# A helical minibinder against a SufD family protein

This site asks a small helical protein to cover a sheet of strands rich in leucine and aromatic side chains while accommodating the charged and polar residues around its rim. The target is a SufD family Fe-S cluster assembly protein from *Faecalibaculum rodentium*, possibly a single domain of it, and the binder has 64 residues.

Target sequence: MERRLTGRHDSTLEAENGRLELMAESGSHGALLLKAGGQVRTLDLSLRCDRDSELRVLILRESSDDLTITLSADVHSQADLKIGLLDLEKGFLEFRGEIRLKEPGASADLYTGELVGEGVRKKNDLQVVSETDHTFGNMHNFAVLHRAADYDMVAAGKIVKGARGSESHQETRVLTLDADHKTRVLPIL

Starting binder: MKLSKEKIFEVKEILKFLIKFGKSFYPKDSKKLEKEILKRQIRYLRDNFEKEDAEKLINLLKKD

Nothing here has been measured: the structures and all effects on binding are computed. Each candidate makes one replacement in the best design so far and is compared with it.

## The outer face of the first helix

F9Q replaces binder Phe9, which has no lasting contact with the target. Predicted binding after F9Q is about the same. Gln9 makes no lasting contact either, which probably explains the indifference, and the starting design stays.

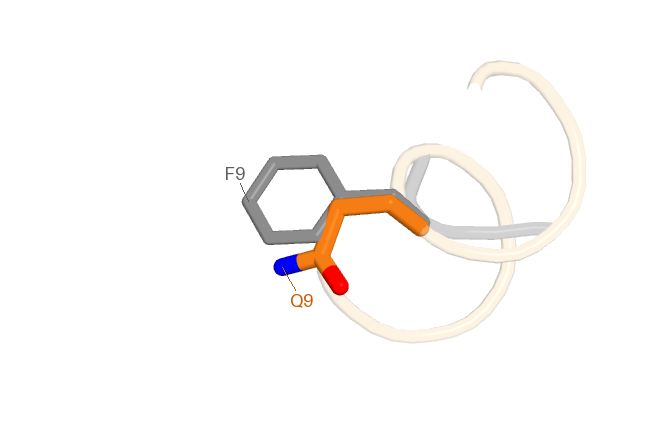
F9Q, with no target residue near enough to draw; close-ups show the old side chain in gray, the new one in orange and target residues in blue. Dashes in these pictures mark polar contacts in a single prediction; the discussion ignores those that don't recur across predictions.

## Around target His146

Y44W changes Tyr44 in the binder's second helix, which rests against target Leu115 and His146 and hydrogen-bonds to the histidine. With this variant, binding is expected to increase. Trp44 gives up His146 and lies against target Leu115 and Val144, while binder Arg43 gains a salt bridge to target Glu89. The broader ring probably covers this nonpolar patch well enough to outweigh the lost hydrogen bond. Y44W is carried forward.

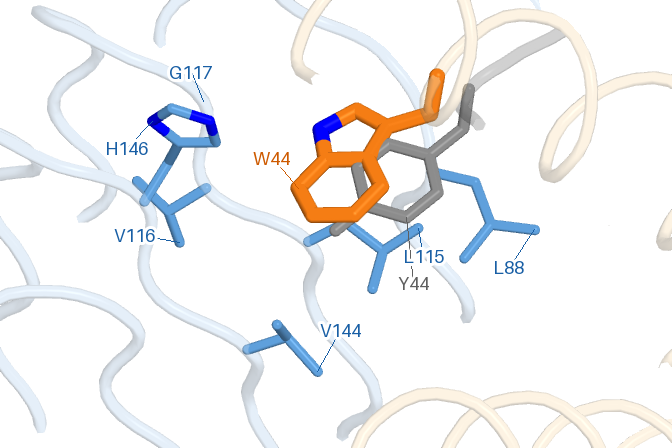
Y44W with target Leu88, Leu115, Val116, Gly117, Val144 and His146.

F49Y adds a hydroxyl to Phe49, a binder loop residue touching target His146 and Leu177. It is likely a setback for predicted binding. Tyr49 keeps Leu177 but loses His146, perhaps because the ring shifts to accommodate its polar tip. Phe49 stays.

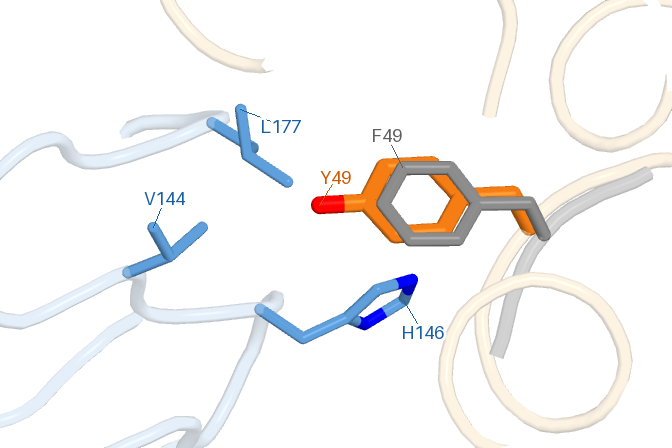
F49Y with target Val144, His146 and Leu177.

## The middle of the sheet

I37A shortens Ile37, which reaches from the binder's second helix to target Leu86. Modelled binding after I37A is roughly unchanged. Ala37 only grazes target Leu88, and binder Leu18 moves from target Leu86 to Gly113 and Leu115. Such repacking may compensate for the smaller side chain. Ile37 is kept.

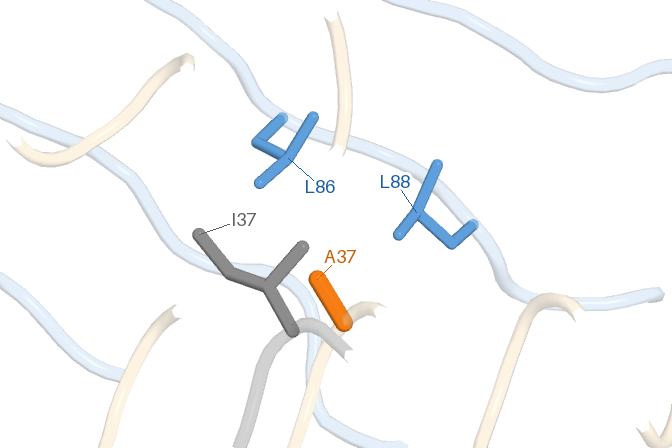
I37A with target Leu86 and Leu88.

## The strand carrying target Leu175

E10D shortens Glu10 in the binder's first helix, which lies against target Leu175. Binding is expected to stay about level with the best design so far. Asp10 still reaches the leucine, so the extra methylene seems to matter little. Glu10 stays.

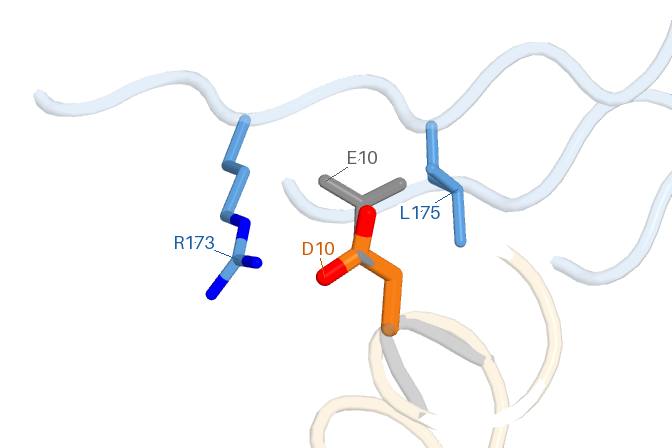
E10D with target Arg173 and Leu175.

V11I enlarges binder Val11, another neighbor of target Leu175. The prediction makes it a likely wash. Ile11 also reaches target Leu177, but binder Ile14 loses touch with target Arg173, and the changes may offset each other. Val11 remains.

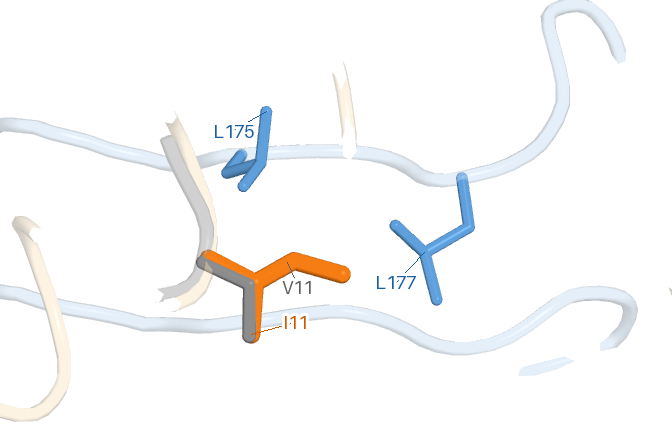
V11I with target Leu175 and Leu177.

K7E reverses the charge of binder Lys7, which hydrogen-bonds to the backbone of target Thr176. Predicted binding after K7E is much the same. Glu7 loses that bond and settles against target Leu177, as does binder Val11. An exposed hydrogen bond competes with water and may be worth little here. Lys7 is kept.

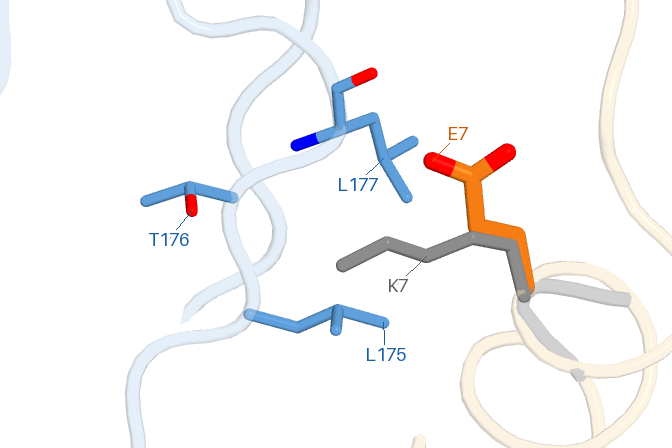
K7E with target Leu175, Thr176 and Leu177.

## Around target Tyr111 and Leu58

S24F replaces Ser24, near the end of the binder's first helix, whose contact is a hydrogen bond from its backbone to target Arg56. With this variant, binding is expected to rise above that of the best design so far. Phe24 keeps the bond and lays its ring against target Lys82 and Tyr111. The lysine's hydrocarbon stem and the tyrosine ring probably offer nonpolar surface that serine leaves unused. S24F is carried forward alongside Y44W.

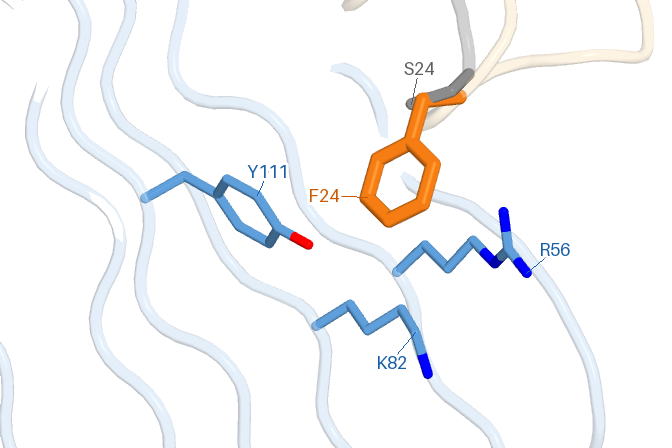
S24F with target Arg56, Lys82 and Tyr111.

G22A adds a methyl group to binder Gly22, which has no persistent target contact. This is likely a setback for modelled binding. Ala22 just brushes target Leu58 and Leu86, while binder Ile14 and Leu18 lose target Arg173 and Gly113, respectively. Alanine usually suits a helix, but here it may keep the helix from sitting as close to the sheet. Gly22 stays.

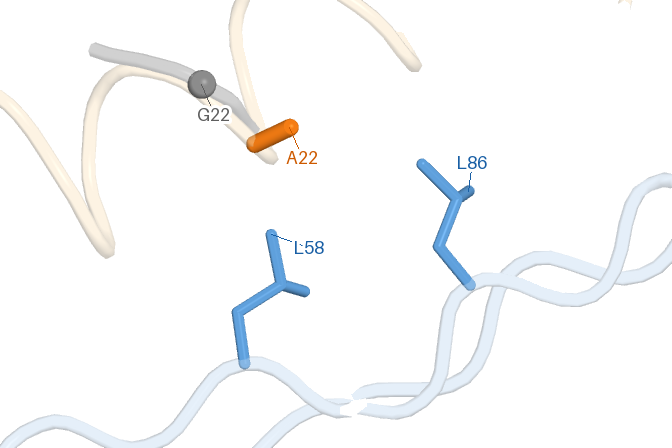
G22A with target Leu58 and Leu86.

Y26F removes the hydroxyl from binder loop residue Tyr26, which touches target Ser11, Ala31 and Leu33 and hydrogen-bonds to the Ser11 backbone. Computed binding after Y26F is about the same. Phe26 loses Ser11 but lies against target Ala31, Leu32 and Leu33, suggesting that ring packing can make up for the bond. Tyr26 remains.

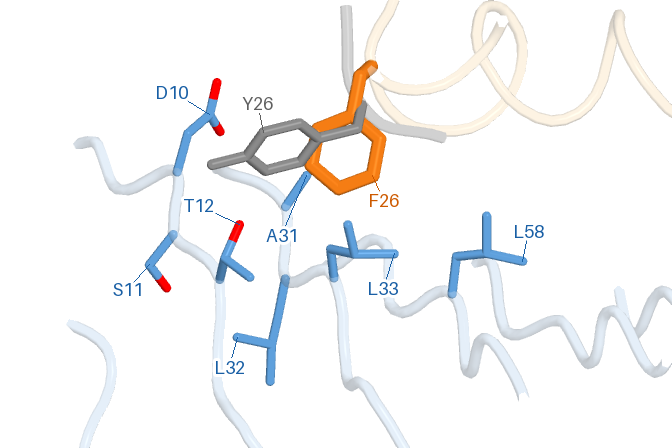
Y26F with target Asp10, Ser11, Thr12, Ala31, Leu32, Leu33 and Leu58.

## The charged rim

R40K changes binder Arg40, which touches target Glu62 and Leu88 and forms salt bridges with Glu62 and Glu89. Binding is expected to hold roughly level. Lys40 keeps target Leu88 and the Glu89 bridge, loses Glu62 and picks up Leu60. Either long, positive side chain seems to suit this mix of leucines and acids. Arg40 stays.

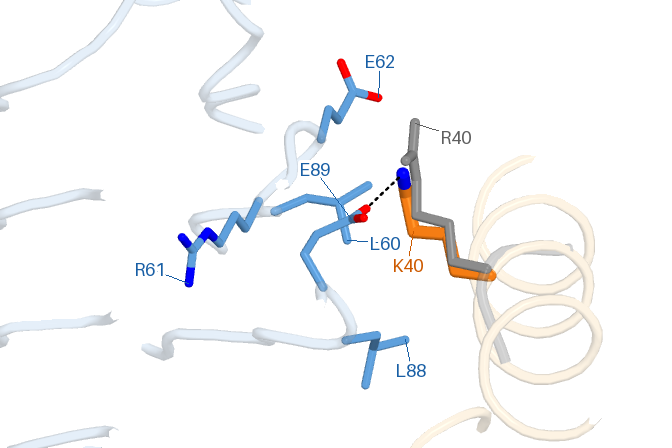
R40K with target Leu60, Arg61, Glu62, Leu88 and Glu89.

D47E lengthens binder Asp47, the salt-bridge partner of target Lys90. It is likely a wash for predicted binding. Glu47 makes only glancing contact with the lysine and no longer bridges to it, so this pairing probably contributes little. Asp47 is kept.

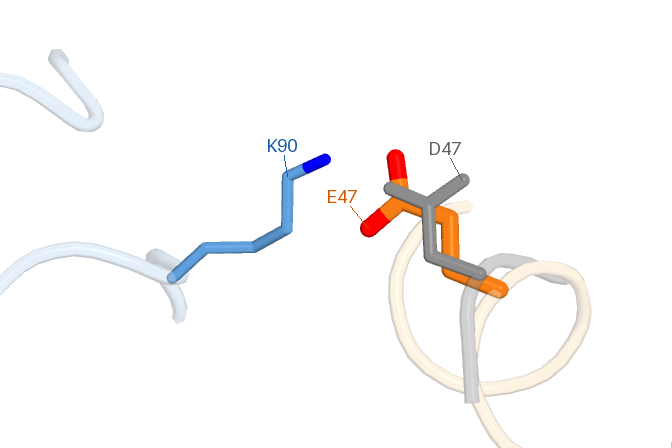
D47E with target Lys90.

M1H replaces the binder's N-terminal Met1, which lies against target His146, Arg147, Leu177 and Asp178. Predicted binding after M1H is essentially unchanged. His1 trades that packing for a hydrogen bond to target Arg147. A chain end is often mobile, which may explain the tolerance. Met1 remains.

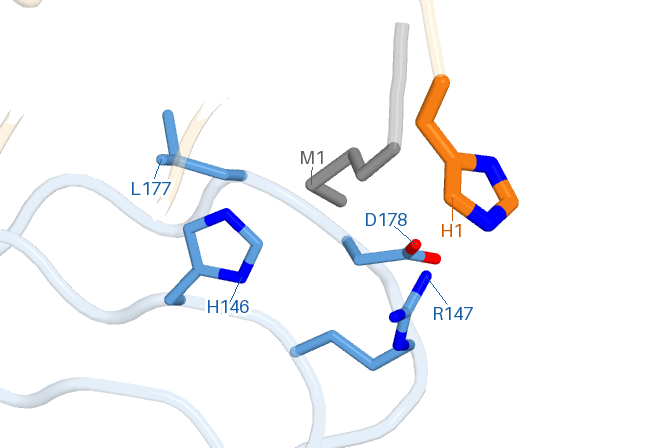
M1H with target His146, Arg147, Leu177 and Asp178.

## Around target Leu86

F21W enlarges Phe21 in the binder's first helix, which sits on target Leu58, Leu86 and Tyr111. Binding is expected to stay near that of the best design so far. Trp21 keeps these partners and adds target Thr112, Gly113 and Phe142, while binder Leu18 loses Gly113. The contacts do not explain why the wider coverage brings no predicted gain. Phe21 stays.

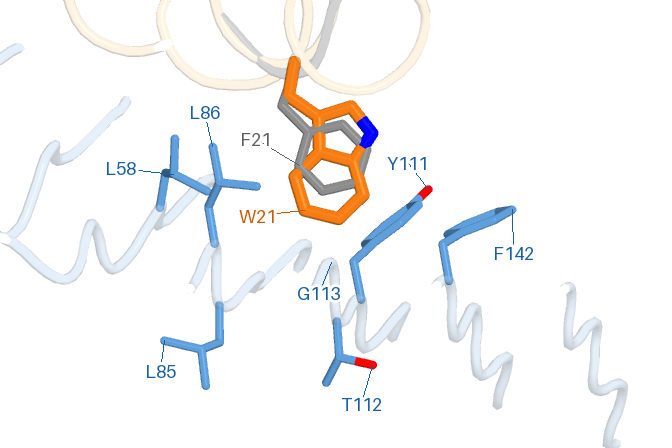
F21W with target Leu58, Leu85, Leu86, Tyr111, Thr112, Gly113 and Phe142.

I37L moves the branch point of binder Ile37, which rests on target Leu86. The prediction marks it as a likely setback. Leu37 touches target Leu60 as well as Leu86, but binder Leu33 loses target Leu33 and binder Leu18 loses target Gly113. Since alanine is tolerated here, the likely problem is that leucine's shape disturbs neighboring packing. Ile37 is kept.

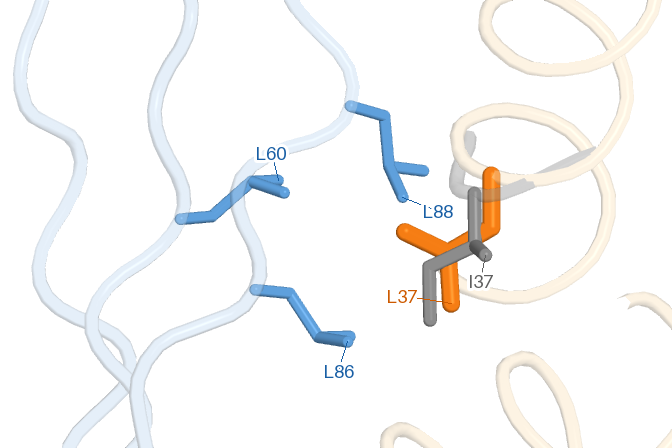
I37L with target Leu60, Leu86 and Leu88.

## The end of the second helix

N48L replaces binder Asn48, which touches target His146 and hydrogen-bonds to it through its own backbone. Modelled binding after N48L is about the same. Leu48 preserves both interactions, so the side-chain amide seems dispensable. Asn48 stays.

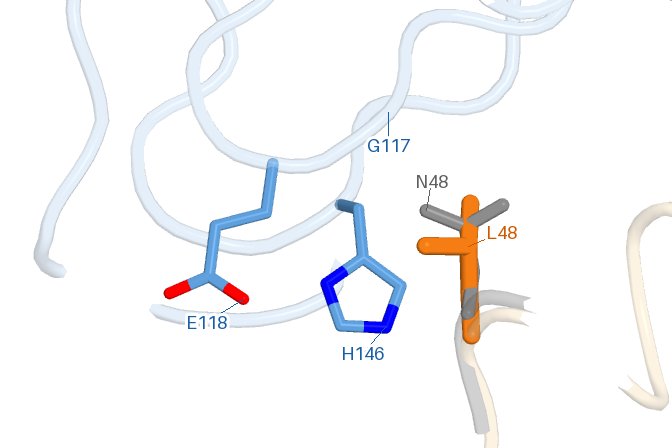
N48L with target Gly117, Glu118 and His146.

## What the target wants

The best design overall is S24F/Y44W, which has a confidently modelled interface and is predicted to bind more strongly than the starting binder.

Final binder: MKLSKEKIFEVKEILKFLIKFGKFFYPKDSKKLEKEILKRQIRWLRDNFEKEDAEKLINLLKKD

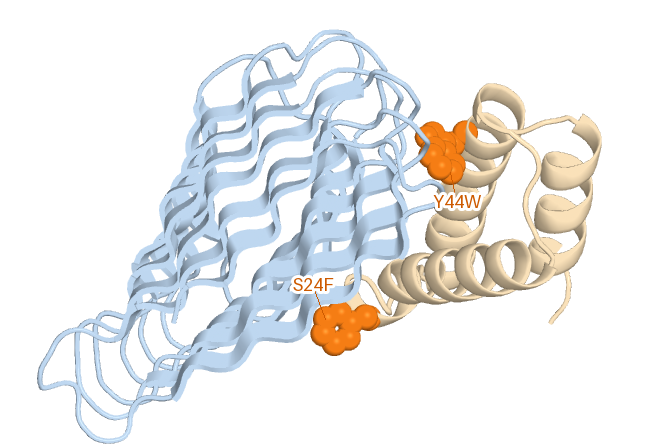
The final complex, with the target in pale blue, the binder in pale orange and the replaced side chains, Phe24 and Trp44, as orange spheres.

The predictions favor aromatic rings on partly covered nonpolar surface: binder Trp44 over target Leu115 and Val144, and binder Phe24 against target Lys82 and Tyr111. Binder Ile14, Leu15, Phe17, Leu18, Phe21 and Phe25 form a hydrophobic stripe along the sheet, though of these only Phe21 is varied, and tryptophan serves about as well there.

Elsewhere on the binder, the predictions accept either tyrosine or phenylalanine at 26, valine or isoleucine at 11, and arginine or lysine at 40. They are largely indifferent to the replacements tried at 1, 7, 9, 10, 47 and 48, even where a hydrogen bond or salt bridge disappears.

They favor keeping glycine at binder position 22, isoleucine or alanine at 37, and phenylalanine at 49. The replacements to avoid are G22A, I37L and F49Y, each a small chemical change that comes with lost packing at the site or elsewhere along the interface.